# Reading the interface of a minibinder for a DUF7674 protein

The starting design is a helical minibinder of 70 residues that rests its first and third helices against a DUF7674 domain-containing protein from Weeksellaceae. All structures and binding outcomes here are computed, not measured.

Target sequence: MNYLQAVQEITEVVPDFENEVKNITIQNSYSIIRTFTDRIKNMIRQNDRNLLFRSLQKMDKIYTDGDPVLKNAIENTFICSLDNCTVFCSKEYRKMIFSHISDNLRNTYSRQIYSHGI

Starting binder sequence: MKTLLDQYQEKFFKLKDQIKNEKSKEKKLELLRKLENLAKSASADGLFFSARELRGIVRLYRKEIEKQPN

The binder's first helix meets target Val87, at the end of a helix, and the following loop of Phe88, Cys89 and Ser90. Its third helix also reaches Val87 and Phe88, along with the target's helical residues Arg45, Gln46 and Asn84.

Each mutant carries replacements in the binder and is compared with the current lead, the best design so far, from which it is made.

## F49A

Q: Binder Phe49, in the third helix, lies against target Asn84. What happens when alanine takes its place?

A: The modelled interface improves, and this mutant becomes the current lead. Ala49 hardly reaches Asn84. A bulky, rigid ring may be a poor neighbor for that small polar side chain.

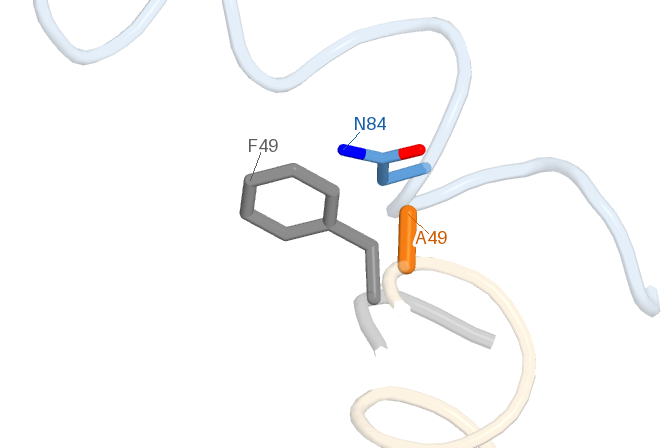
F49A beside target Asn84, with the old side chain gray, the new one orange and the target blue. The close-ups each come from a single predicted structure, whose polar contacts are dashed; the text follows the consensus of the predictions, so the two can differ.

## E53D

Q: Binder Glu53, in the third helix, forms a salt bridge with target Arg45 and touches Val87 and Phe88. How does aspartate, with the same charge but one carbon fewer, compare?

A: It brings a large predicted loss and is dropped. The binder cannot be placed reliably, so its new contacts are unknown. Charge alone seems insufficient here.

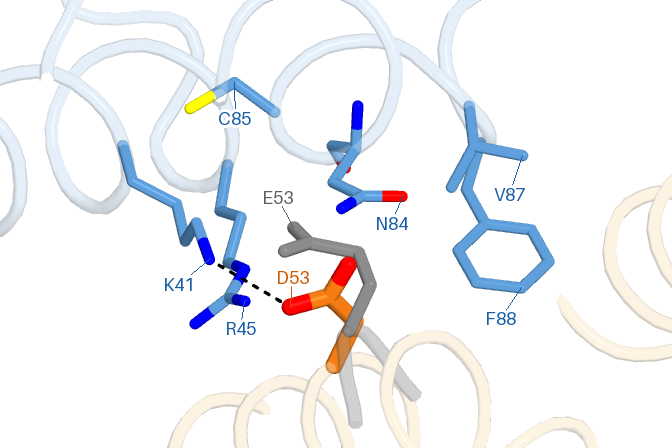
E53D among target Lys41, Arg45, Asn84, Cys85, Val87 and Phe88.

## L5V

Q: Binder Leu5, in the first helix, makes a hydrophobic contact with target Val87. What follows from replacing it with valine?

A: The mutant is predicted to bind worse, so leucine stays. Val5 only grazes Val87, suggesting that the shorter side chain cannot span the gap.

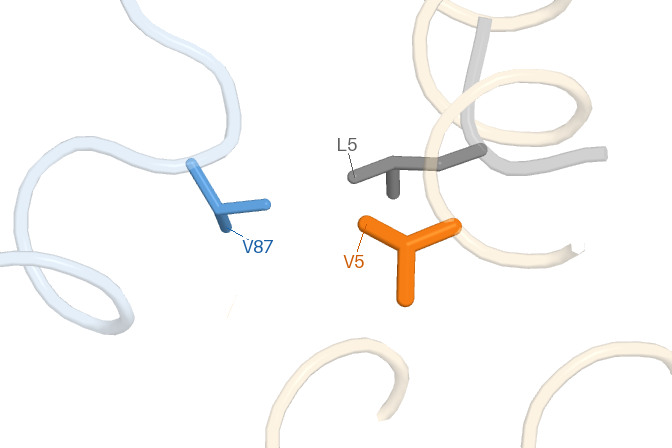
L5V next to target Val87.

## E53N

Q: Binder Glu53 pairs with target Arg45 and rests on Val87 and Phe88. What does neutral asparagine do in its place?

A: The replacement is computed to be strongly unfavorable, and glutamate remains. No dependable binding arrangement emerges. Asparagine gives up both length and charge, and either could contribute.

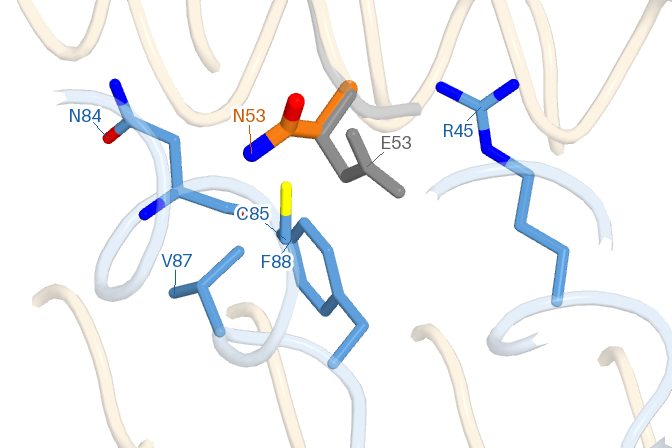
E53N laid onto the earlier design's pose, near target Arg45, Val87 and Phe88.

## Q9W

Q: Binder Gln9, in the first helix, hydrogen-bonds to the backbone of target Val87 and touches Phe88. How does tryptophan fare here?

A: It is predicted to be severely damaging, and Gln9 is kept. The mutant's position on the target is uncertain. The large ring probably cannot reproduce glutamine's hydrogen bond, and it may crowd the target backbone.

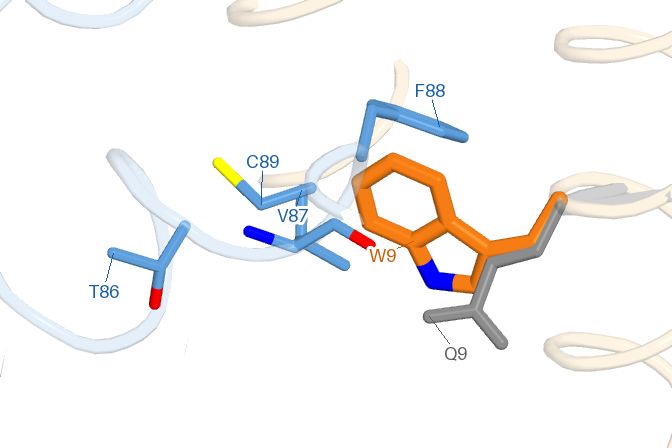
Q9W laid onto the earlier design's pose, near target Thr86, Val87, Phe88 and Cys89.

## I57Y

Q: Binder Ile57, in the third helix, contacts target Arg45 and Phe88. What is the effect of tyrosine?

A: The result is a large predicted gain, and the current lead now carries Tyr57 with Ala49. Tyr57 touches the same target residues. Elsewhere, binder Glu53 adds a contact with target Cys85, while binder Arg59 comes near the similarly charged Arg45. A flat aromatic ring plausibly fits arginine's planar end and the Phe88 ring better than branched isoleucine does.

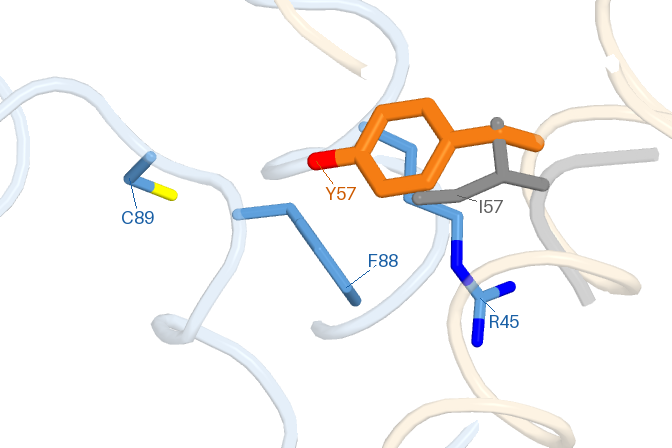
I57Y with target Arg45, Phe88 and Cys89.

## Y57W

Q: Binder Tyr57 lies against target Arg45 and Phe88. What changes with the larger tryptophan?

A: The replacement is predicted to be tolerated, with no clear advantage, so tyrosine stays. Trp57 keeps Arg45 but loses Phe88. Binder Glu53 trades target Cys85 for contact with Asn84 and a salt bridge to Lys41. These shifts may roughly cancel.

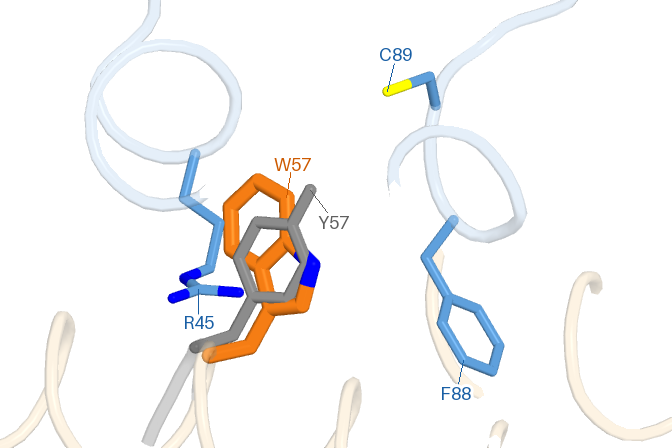
Y57W with target Arg45, Phe88 and Cys89.

## L5N and Y57Q

Q: Binder Leu5 touches target Val87, while binder Tyr57 touches Arg45 and Phe88. What if they become the polar amides asparagine and glutamine?

A: The modelled interface deteriorates sharply, and neither replacement is kept. There is no trustworthy pose to inspect. Both changes remove nonpolar surface, a likely cause, but their shares cannot be separated.

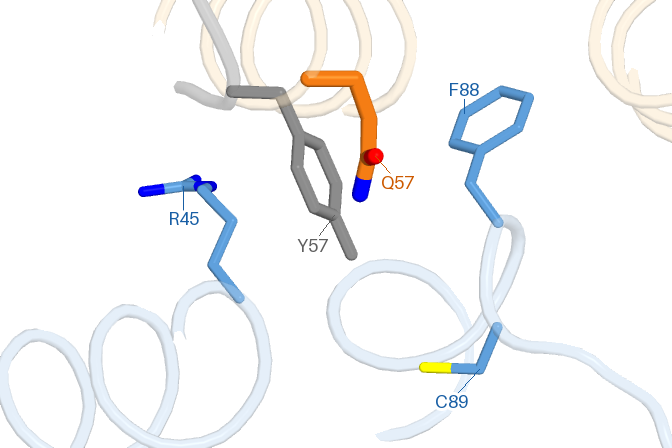
Y57Q with target Arg45, Phe88 and Cys89.

## L60M

Q: Binder Leu60, in the third helix, sits against target Arg45 and Gln46. How does unbranched methionine compare?

A: Predicted binding is about the same, and the current lead keeps leucine. Met60 has the same partners, and binder Ala49 settles against target Asn84. Either nonpolar shape appears able to cover this patch.

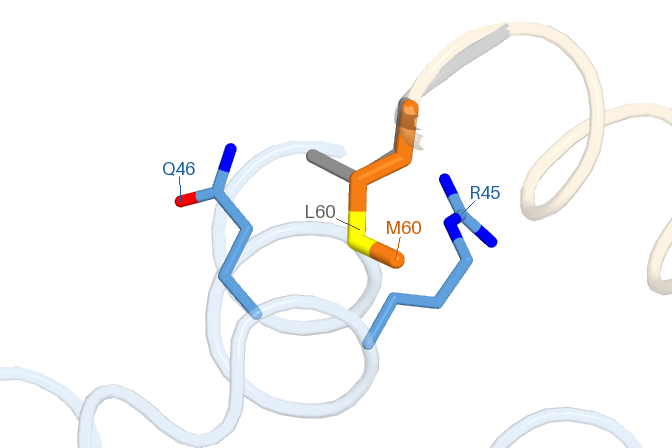
L60M beside target Arg45 and Gln46.

## E53D and L54I

Q: Binder Glu53 now bridges to target Arg45 and touches Cys85, Val87 and Phe88. Its helix neighbor Leu54 also meets Phe88. What happens with aspartate at 53 and isoleucine at 54?

A: This mutant is predicted to bind far worse and is set aside. Asp53 retains the salt bridge and Phe88 but loses Cys85 and Val87, while Ile54 still meets Phe88. The contacts cast suspicion on aspartate, though this pair cannot settle the matter.

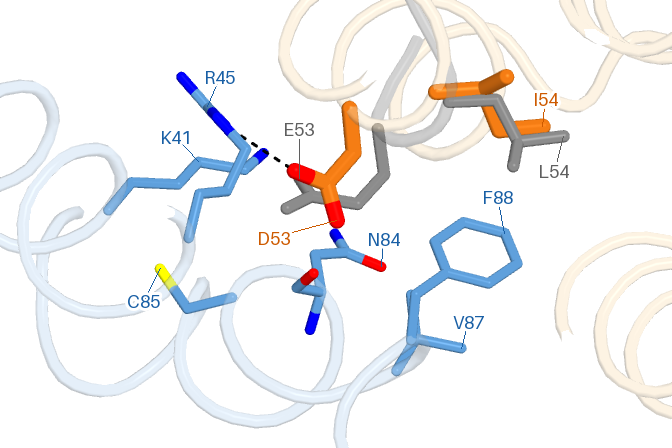
E53D and L54I near target Arg45, Cys85, Val87 and Phe88.

## Y57M

Q: The ring of binder Tyr57 meets target Arg45 and Phe88. What does flexible, hydrophobic methionine do there?

A: A large predicted loss follows, leaving Tyr57 in place. No reliable pose is found. Since tryptophan is tolerated and isoleucine fares much worse than tyrosine, the site seems to favor an aromatic face over hydrophobicity alone.

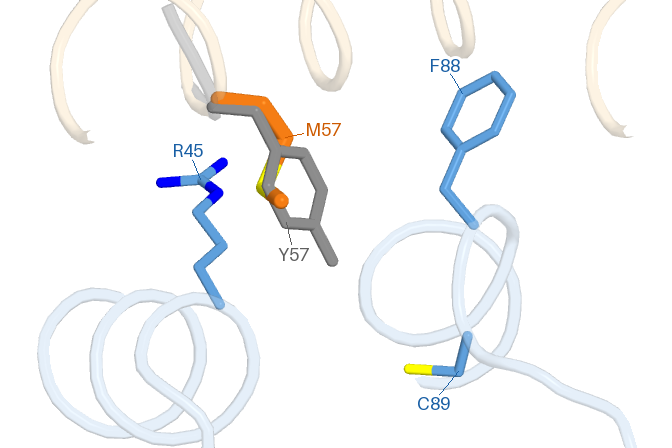
Y57M with target Arg45, Phe88 and Cys89.

## F12W

Q: Binder Phe12, in the first helix, rests against target Phe88. What comes of tryptophan, a larger ring that can donate a hydrogen bond?

A: It is computed to be unfavorable, so Phe12 remains. Trp12 still touches Phe88 and hydrogen-bonds to its backbone, and binder Ala49 and Glu53 both reach target Asn84. However, binder Tyr57 loses Phe88. The extra bulk may disturb the fit around that ring, although the contacts alone do not clearly explain the result.

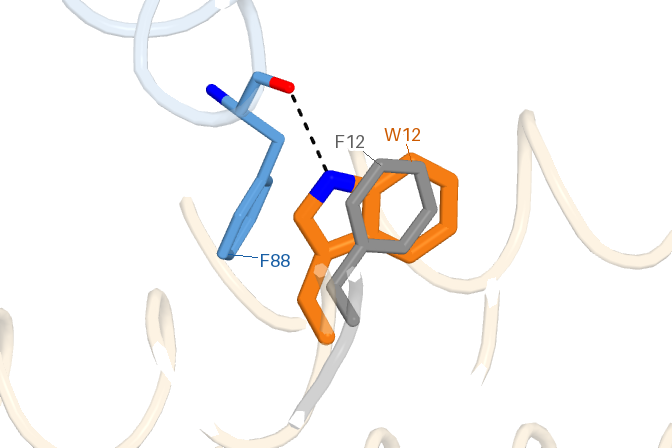
F12W against target Phe88.

## Y57T and L60V

Q: Binder Tyr57 contacts target Arg45 and Phe88, and binder Leu60 contacts Arg45 and Gln46. What if they become the smaller threonine and valine?

A: Together they are predicted to be highly damaging, and the current lead stands. The binder's placement is too uncertain to read contacts from. Losing the ring at 57 would fit the earlier pattern, but neither replacement is tested alone.

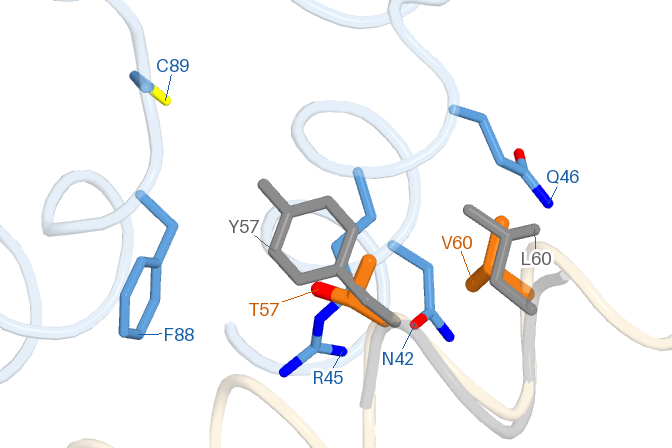
Y57T and L60V near target Asn42, Arg45, Gln46 and Phe88.

## E53D in the presence of Tyr57

Q: Binder Glu53 pairs with target Arg45 and lies along Cys85, Val87 and Phe88. How does aspartate fare with binder Tyr57 present and Leu54 unchanged?

A: The modelled interface deteriorates greatly, so glutamate stays. Asp53 holds the salt bridge and Phe88 but leaves Cys85 and Val87. E53D is therefore enough for a large predicted loss without L54I, probably because glutamate's extra carbon lets it pair and pack at once.

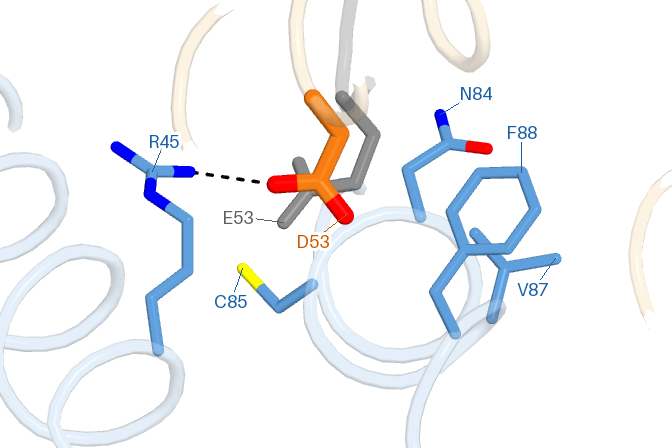
E53D with target Arg45, Asn84, Cys85, Val87 and Phe88.

## A49M and L60V

Q: Binder Ala49 lies just at the edge of contact with target Asn84, and binder Leu60 touches Arg45 and Gln46. What do methionine at 49 and valine at 60 bring?

A: The pair is predicted to be advantageous, and both enter the current lead. Met49 rests against Asn84, while Val60 keeps Arg45 and Gln46 and adds target Asn42. Flexible methionine may fit where phenylalanine sat awkwardly, but the gain could come from either replacement or both.

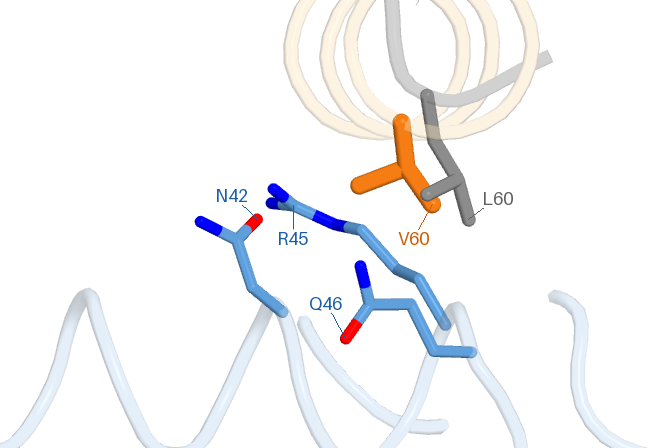
L60V with target Asn42, Arg45 and Gln46.

## E53D in the presence of Met49 and Val60

Q: Binder Glu53 still bridges to target Arg45 and touches Cys85, Val87 and Phe88. What does aspartate do on this altered helix?

A: The mutant is predicted to bind much worse and is not carried forward. The salt bridge and Phe88 contact survive, but Asp53 loses Cys85 and Val87, and binder Val60 loses target Asn42. Side-chain length again looks like the deciding feature.

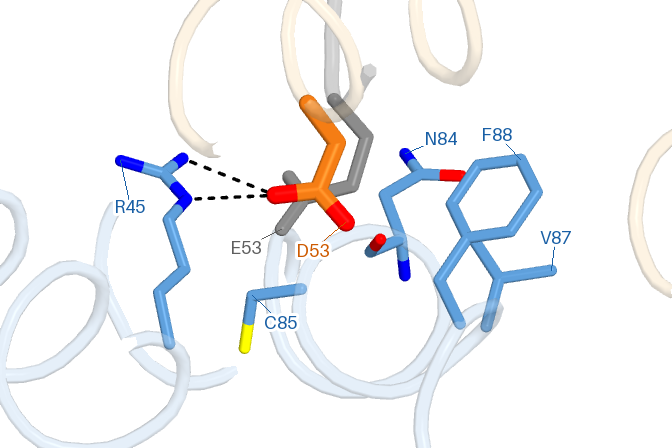
E53D beside target Arg45, Asn84, Cys85, Val87 and Phe88.

## The final design and what the target favors

The best design overall carries F49M, I57Y and L60V relative to the start. It is predicted to bind far better than the starting design, and its interface is modelled with confidence.

Final binder sequence: MKTLLDQYQEKFFKLKDQIKNEKSKEKKLELLRKLENLAKSASADGLFMSARELRGYVRVYRKEIEKQPN

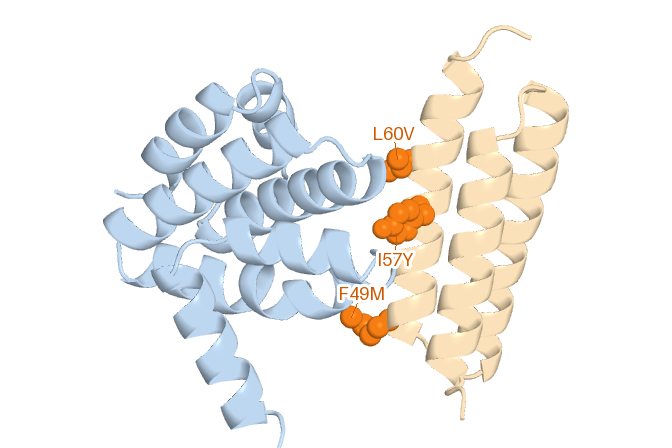
The whole final complex, with the target pale blue, the binder pale orange and side chains that differ from the start as orange spheres.

The predictions favor a binder that surrounds target Phe88 while engaging Arg45. Binder Gln9, Phe12, Phe13, Ser50, Glu53, Leu54 and Tyr57 all meet Phe88, although Phe13 and Ser50 are never varied and Leu54 is never varied alone. The clearest preferences lie at the binder positions that touch both target residues. Position 53 favors glutamate, apparently for its reach, and position 57 favors an aromatic ring, either tyrosine or tryptophan.

On the binder's first helix, the predictions favor leucine at 5 to reach target Val87, glutamine at 9 to hydrogen-bond to its backbone, and phenylalanine at 12. Binder positions 49 and 60 seem more permissive, with methionine and valine the best combination tried.

The changes to avoid, by these predictions, are shorter side chains at 5 or 53, a nonaromatic residue at 57, tryptophan at 9 or 12, and phenylalanine at 49. Keeping a salt bridge or adding a hydrogen bond does not ensure good predicted binding when the packing around target Val87 and Phe88 changes with it.